The target is a DUF6455 domain-containing protein from Pseudooceanicola.

Target sequence: MPKLGHIHTHLNLVRRMGQATGVDLSEAMQAGQVTSPEWAEMVTNCRGCACADSCRGWLDQQSLAGRTDRAPDYCENTATFARLARVAAE

Starting antibody Fv, numbered sequentially along each chain: VH: EVQLVESGGGLVQPGGSLRLSCAASGFTDSLKEANWVRQAPGKGLEWVGQIFKRKYGGTTHYAESVKGRFTISRDDSKNSLYLQMNSLKTEDTAVYYCARVDSGQLSVDYWGQGTTVTVSS VL: DIVMTQTPLSLSVTPGQPASISCKSSQSLVYDEFFLYFNWVLQKPGQSPQRLIYEISNRASGVPDRFSGSGSGTDFTLKISRVEAEDVGVYYCMQIFDDITFGQGTKLEIK

Structure prediction before any mutation:
Amino acid sequence: MPKLGHIHTHLNLVRRMGQATGVDLSEAMQAGQVTSPEWAEMVTNCRGCACADSCRGWLDQQSLAGRTDRAPDYCENTATFARLARVAAE
Amino acid sequence: EVQLVESGGGLVQPGGSLRLSCAASGFTDSLKEANWVRQAPGKGLEWVGQIFKRKYGGTTHYAESVKGRFTISRDDSKNSLYLQMNSLKTEDTAVYYCARVDSGQLSVDYWGQGTTVTVSS
Amino acid sequence: DIVMTQTPLSLSVTPGQPASISCKSSQSLVYDEFFLYFNWVLQKPGQSPQRLIYEISNRASGVPDRFSGSGSGTDFTLKISRVEAEDVGVYYCMQIFDDITFGQGTKLEIK
């Protein structure tokens, strides 16, 4: 069993969290708003998170309730999503 | 100047305990993913364990050889990493390094100078 | 655990000659072109380990360009185009994908 979460599972969770908080990560990367090192750090933060099930449940609930401006407090990438959301609004 | 400095090494009898510290200075960011790596005399490098910075405590992982005996903790207010070693065995004799992982560059970017632990009757 | 296998375990090289070290991992360390979890670490005599090459081919700050890394998937290579006396030490491959594991080390000596 892997000691960290599976990479493709967490790639998906990070992308879904972006969508839920108003951040299109593909566009942000193409625009240079997320660098390759920052992207690697976000994925590692997510793979090391003990709250994947809670995260998935929260994201499922956001799909029904619509977009929000903030990731949950337990998300290790909350500050990064907040920064990217501000840049996207500009 | 960025530095990691280990301390607390020494001579201890089998079954004893010892606590190592690693102080970080000169970093503009946190310790992030902090690790302990050891090297027995004349041997290669062996990972001991890691602790991630978490909003609600740190998540730890350990090598099987030390699981249940060693505990890693951190104090982010002091930029410090700790290794509590219990039930020490002669096989634990090594130089112990602290190491910071930079998740952006997927590497260990800083190593400490090491502290020597000798477990001997 | 991900097993890292280095060959050779020992090299004796005449100064000015090239050297090559191979490392194989028990599973892929390359994901989606971006996630390159393979590193080379150098430990010079009497010193702590130091970062040499990260993300397969990127030289750490201060590493001379005679060092180059390459590889993909599970097969990785470190090359030194012209070995100098200061290159003596033990070279470890290292993965950081799932916990850290090291190869056995390759001791480089001057002949």

All structures and binding outcomes described here are computational predictions, and none has been measured.

The first mutant carries light-chain Y31M, in CDR-L1, and is a poorer predicted binder than the starting design. Tyr31 rests against Ile7 on a target helix, whereas the methionine version cannot be placed on the target with confidence. A flexible chain may be a poor substitute for the broad, rigid face of a ring. The starting sequence remains the working design.

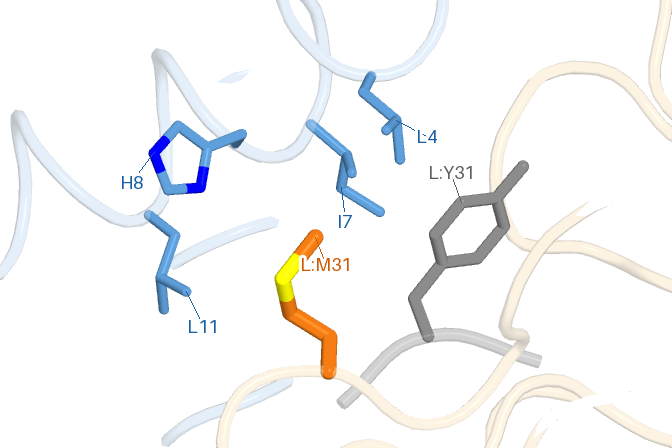
Light-chain Y31M near target Ile7, His8 and Leu11, with the old side chain in gray, the new one in orange and target residues in blue. In every panel, a dashed line is a polar contact in that particular model; only those that persist from model to model count as bonds in the text.

With heavy-chain E33M, in CDR-H1, predicted affinity increases. Glutamate and methionine both merely graze target Thr44, so direct contact does not explain the gain, though removing a charge at the interface may lower the cost of shedding water. Elsewhere, light-chain Asp98 gains a salt bridge to target Arg47 and heavy-chain Trp47 meets target Lys3, while heavy-chain Arg54 and Ser103 lose their packing against target Gly48 and Glu41, respectively. E33M enters the working design.

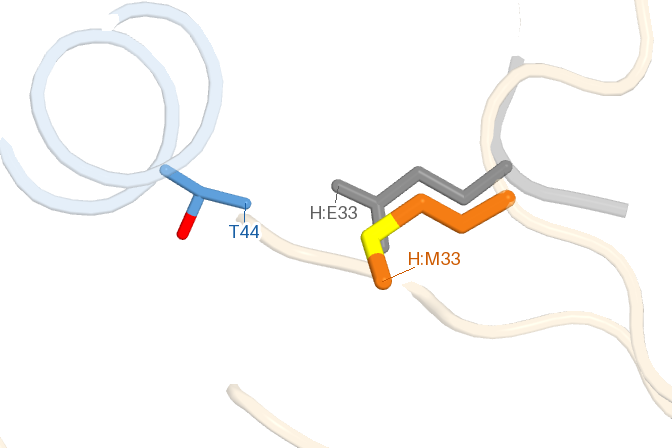
Heavy-chain E33M beside target Thr44.

Heavy-chain R54I, in CDR-H2, is predicted to impair binding severely. Arg54 lies against the target loop residues Ala50 and Glu76, and with isoleucine no reliable complex emerges. In this background, the reach of arginine or its positive charge near the target glutamate may matter. Arg54 is retained.

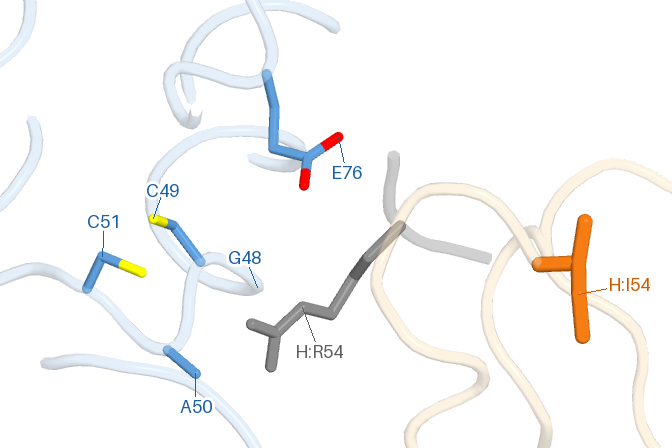
Heavy-chain R54I laid onto the working design's pose, near target Gly48, Ala50 and Glu76.

The predicted effect of light-chain F97L, in CDR-L3, is positive. Phe97 contacts target Ile7 and Arg47, and its backbone forms a hydrogen bond to that arginine. Leucine gives up the packing against Arg47 but preserves both the Ile7 contact and the hydrogen bond, suggesting that the ring is dispensable. Among other shifts, light-chain Tyr31 reaches target His8, and a hydrogen bond from heavy-chain Thr59 to the backbone of target Pro2 replaces one from heavy-chain His61 to that of target Lys3. F97L is carried forward.

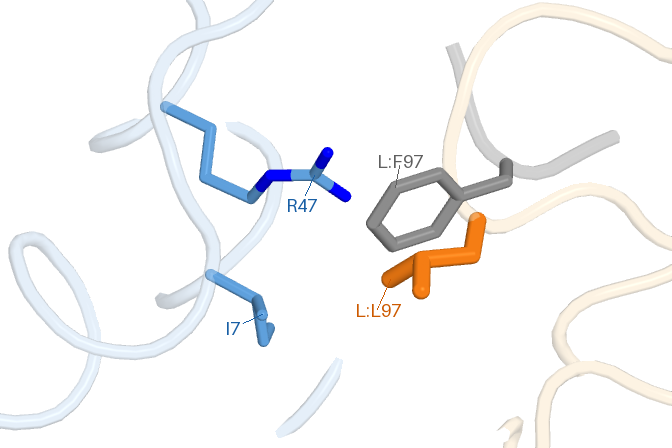
Light-chain F97L with target Ile7 and Arg47.

For heavy-chain R54Y + light-chain L97N, predicted binding is greatly reduced. In the working design, Arg54 now sits against target Gly48, and Leu97 against target Ile7; the mutant has no dependable modelled position. Polar asparagine is plausibly a poor partner for isoleucine, and tyrosine alters both shape and charge in CDR-H2, but the two effects cannot be separated. Neither change is kept.

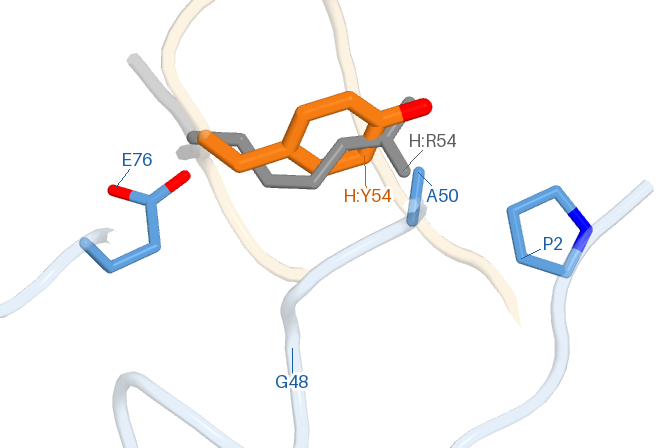
Heavy-chain R54Y with target Gly48, Ala50 and Glu76.

Predicted affinity decreases sharply with heavy-chain G104D, in CDR-H3. Gly104 skims Pro37, Ala40 and Glu41 on a target helix, and the aspartate mutant cannot be docked convincingly. There is probably little room for a side chain here, and a carboxylate could also be repelled by target Glu41. The working design keeps its glycine.

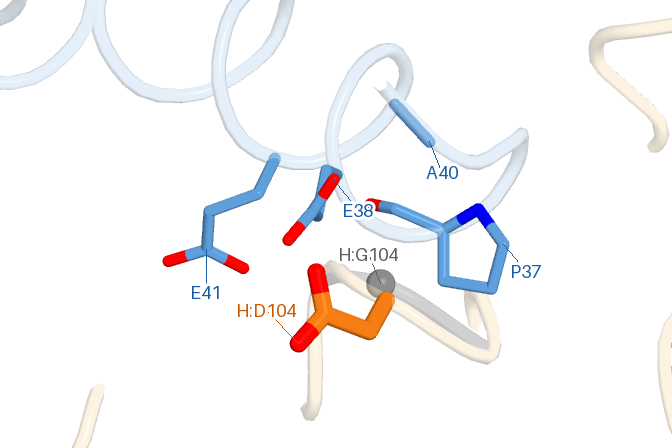
Heavy-chain G104D superimposed on the working design's pose, beside target Pro37, Glu38, Ala40 and Glu41.

The light-chain Y37L mutant, altered in CDR-L1, is a much poorer predicted binder. Tyr37 joins light-chain Tyr31 and Leu97 around target Ile7, and its replacement leaves the arrangement of the complex uncertain. Because leucine is also hydrophobic, the likely requirement is tyrosine's length, flat ring or hydroxyl group. The change is discarded.

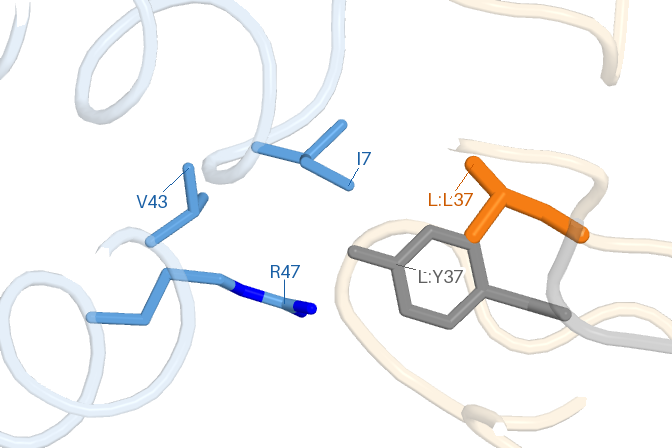
Light-chain Y37L near target Ile7, Val43 and Arg47.

Heavy-chain G58T + light-chain F35L is predicted to improve binding. Position 58, in CDR-H2, makes no persistent target contact with either residue. In CDR-L1, Leu35 covers the same hydrophobic patch as phenylalanine did, formed by target Leu11, Trp39, Ala40 and Val43. New hydrogen bonds link light-chain Asp32 to target Trp39 and heavy-chain Tyr56 to target Asp73, although the bond to target Pro2 is lost. Leucine may fit the patch more comfortably, or threonine may stiffen its loop; neither can be credited alone. Both changes join the working design.

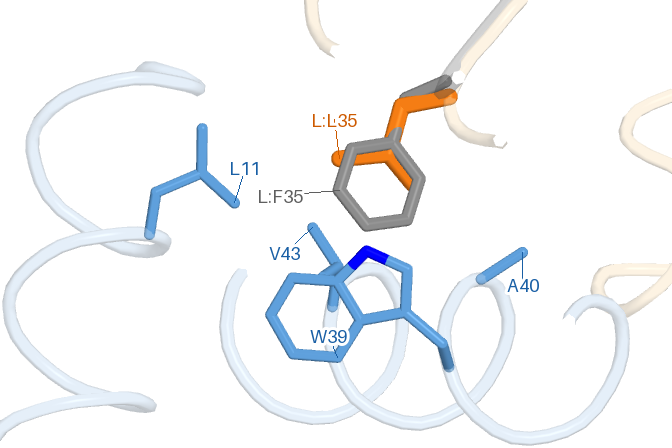
Light-chain F35L among target Leu11, Trp39, Ala40 and Val43.

Heavy-chain M33W leaves predicted binding essentially unchanged. Met33 by now contacts target Leu4, and the larger tryptophan spans both Leu4 and Thr44. Heavy-chain Phe52 also reaches target Thr44, while heavy-chain Ser103 loses target Glu41. The site evidently has room for a large ring but offers no net reward for it, and Met33 stays.

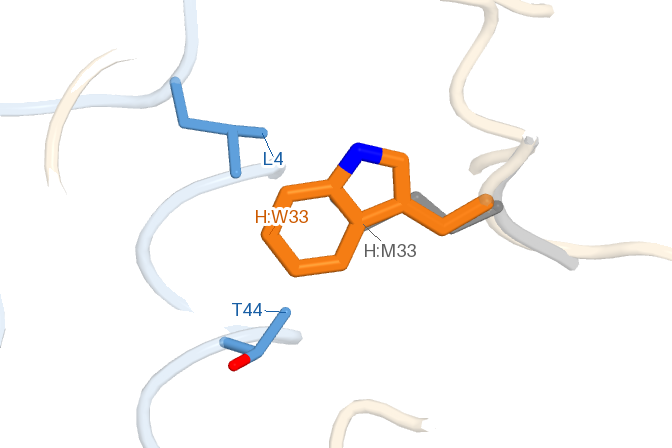
Heavy-chain M33W with target Leu4 and Thr44.

The predicted effect of heavy-chain R54I + light-chain D32E is roughly neutral. Ile54 touches target Glu76 in place of arginine's contacts with Gly48 and Ala50. In CDR-L1, the longer Glu32 trades the hydrogen bond to target Trp39 for contact with Leu11 and a salt bridge with Arg15. R54I alone was very damaging in an earlier background, so either D32E compensates or the intervening changes have made arginine less important. The pair is not adopted.

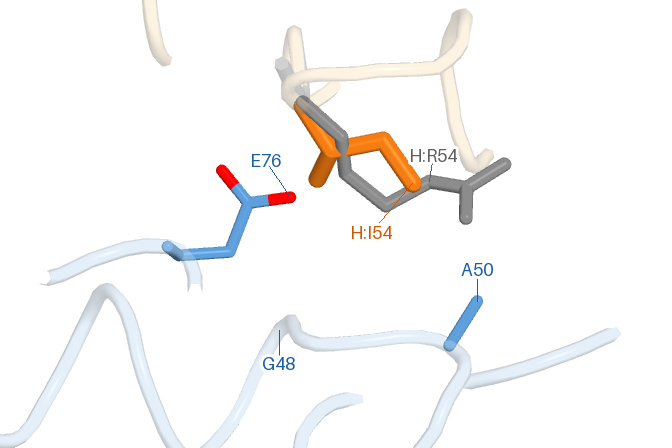
Heavy-chain R54I near target Gly48, Ala50 and Glu76.

With light-chain L35W, predicted affinity decreases. Tryptophan meets the same target residues as leucine, namely Leu11, Trp39, Ala40 and Val43, but the hydrogen bond between light-chain Asp32 and target Trp39 disappears. The bulky indole may displace the surrounding loop without finding any new partner. Leu35 is retained.

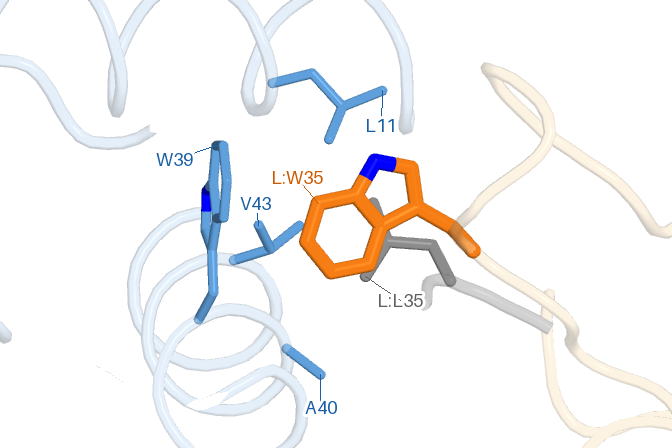
Light-chain L35W against target Leu11, Trp39, Ala40 and Val43.

Combining heavy-chain M33W + light-chain L36P makes little difference to predicted binding. Trp33 again adds target Thr44 to the Leu4 contact, while position 36, in CDR-L1, has no lasting target partner as leucine or proline. Light-chain Asp32 gains a salt bridge to target Arg15, but heavy-chain Tyr56 loses its hydrogen bond to target Asp73. Such gains and losses may cancel, and the working design stands.

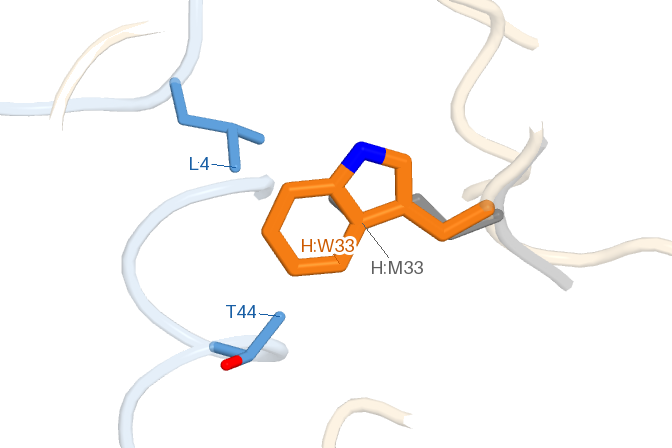
Heavy-chain M33W beside target Leu4 and Thr44.

Heavy-chain R54W + light-chain L97Y gives a poorer predicted binder. Trp54 leaves target Gly48 and spreads over Cys49, Ala50, Cys51 and Glu76. Tyr97 keeps leucine's interactions, adding a hydrogen bond to the backbone of target Ile7 and packing against Arg47. However, heavy-chain Met33, heavy-chain Tyr56 and light-chain Tyr31 lose their respective interactions with target Leu4, Asp73 and His8. One or both rings may win local contact at the expense of the overall fit. Both are set aside.

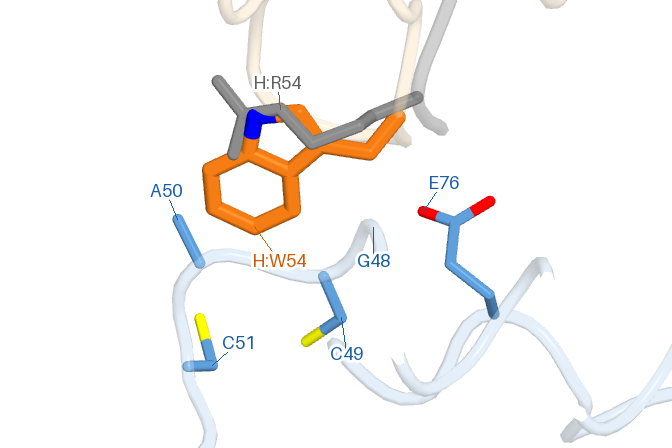
Heavy-chain R54W with target Gly48, Cys49, Ala50, Cys51 and Glu76.

Predicted binding is about the same after light-chain F34L, in CDR-L1. Phe34 leans on target Met29 and Ser36, which the smaller leucine only brushes. Meanwhile, light-chain Asp32 gains a salt bridge with target Arg15 and packing against Trp39. Either the ring contributes little or these neighboring interactions make up for it. Phe34 remains in the working design.

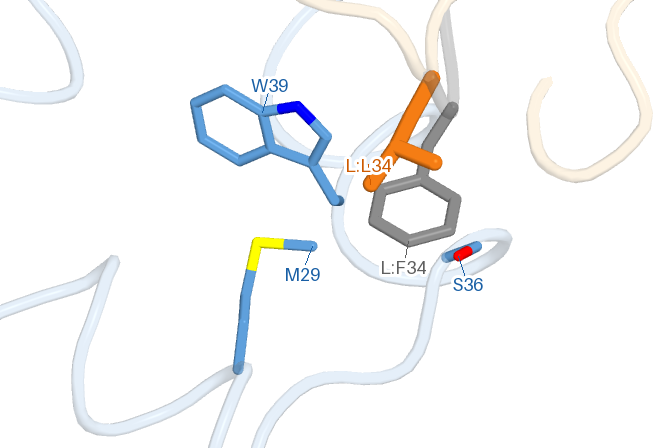
Light-chain F34L near target Met29, Ser36 and Trp39.

Heavy-chain L106I, in CDR-H3, has no appreciable predicted effect. Both isomers contact target Ala40, and the other interactions hold steady. This small hydrophobic contact seems indifferent to where the side chain branches. Leu106 is kept.

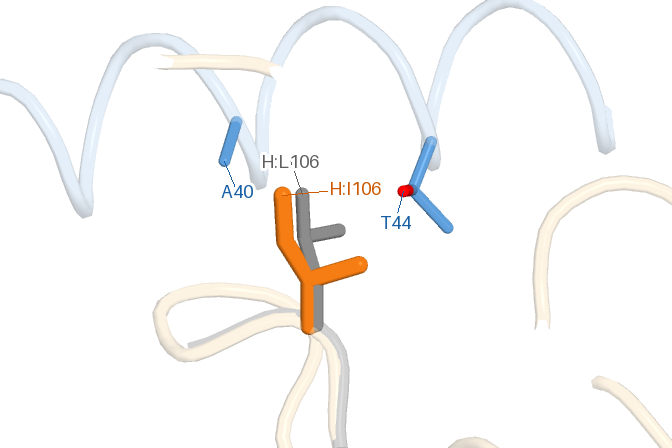
Heavy-chain L106I beside target Ala40 and Thr44.

The predicted effect of light-chain Y31R + L35M is strongly negative. Arg31 keeps tyrosine's contact with target Ile7 but exchanges His8 for Leu11, while Met35 covers the same patch as leucine. Heavy-chain Lys32 loses a hydrogen bond to target Asn45, and heavy-chain Met33 parts from target Leu4. Replacing a ring with a charge beside hydrophobic residues is a plausible cause, consistent with the setback from Y31M, although L35M may contribute. Neither change is carried forward.

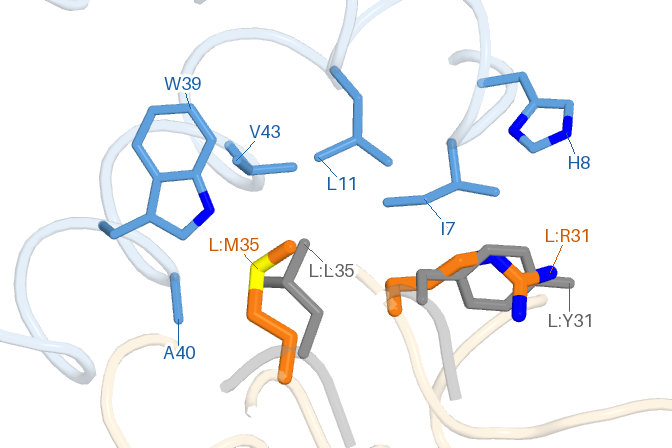
Light-chain Y31R + L35M with target Ile7, His8, Leu11, Trp39, Ala40 and Val43.

With heavy-chain S103A, in CDR-H3, predicted affinity is effectively unchanged. Alanine lies against target Glu41 and Thr44 just as serine does, which suggests that the hydroxyl adds little. Heavy-chain Tyr56 gains packing against target Asp73 without evident benefit. Ser103 stays.

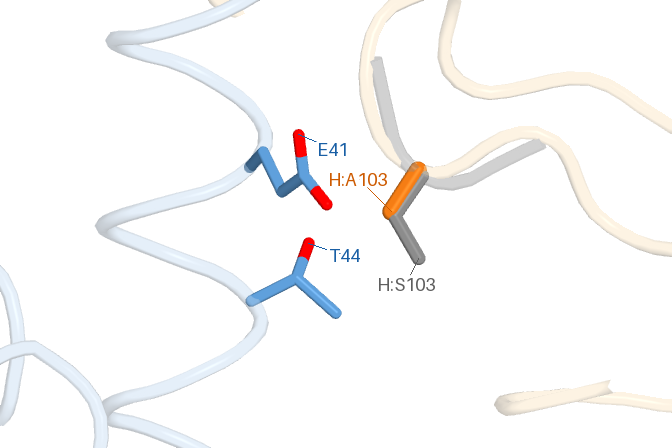
Heavy-chain S103A next to target Glu41 and Thr44.

The best design of the series is therefore the working design carrying heavy-chain E33M + G58T and light-chain F35L + F97L. It is a far better predicted binder than the starting antibody, and its interface is modelled with confidence.

Final sequence: VH: EVQLVESGGGLVQPGGSLRLSCAASGFTDSLKMANWVRQAPGKGLEWVGQIFKRKYGTTTHYAESVKGRFTISRDDSKNSLYLQMNSLKTEDTAVYYCARVDSGQLSVDYWGQGTTVTVSS VL: DIVMTQTPLSLSVTPGQPASISCKSSQSLVYDEFLLYFNWVLQKPGQSPQRLIYEISNRASGVPDRFSGSGSGTDFTLKISRVEAEDVGVYYCMQILDDITFGQGTKLEIK

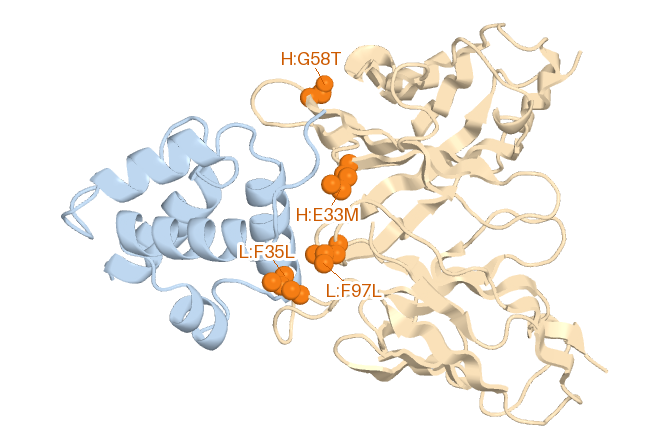
The whole final complex, with the target in pale blue, the antibody in pale orange and the side chains that differ from the start as orange spheres.

Against this target, the predictions favor a closely fitted, largely hydrophobic light-chain surface. Around target Ile7, they prefer tyrosines at light-chain positions 31 and 37 and leucine at 97, whose backbone also hydrogen bonds to target Arg47. Light-chain position 35 covers target Leu11, Trp39, Ala40 and Val43, where leucine serves better than tryptophan. An acidic residue at light-chain position 32 can engage target Trp39 or Arg15 beside that patch.

On the heavy chain, the predictions favor uncharged methionine or tryptophan over glutamate at 33, and glycine at 104 against the target helix. Serine or alanine suits heavy-chain position 103, and leucine or isoleucine suits 106. Heavy-chain Lys55 and Tyr56, which were not varied, supply hydrogen bonds to the target stretch from Asp73 to Thr78. Arginine is the best-supported choice at heavy-chain position 54, though its importance appears to depend on context, and heavy-chain Thr58 is supported only together with light-chain Leu35. The predictions argue against replacing the light-chain tyrosines around target Ile7, placing aspartate at heavy-chain position 104, and enlarging side chains simply to touch more of the target.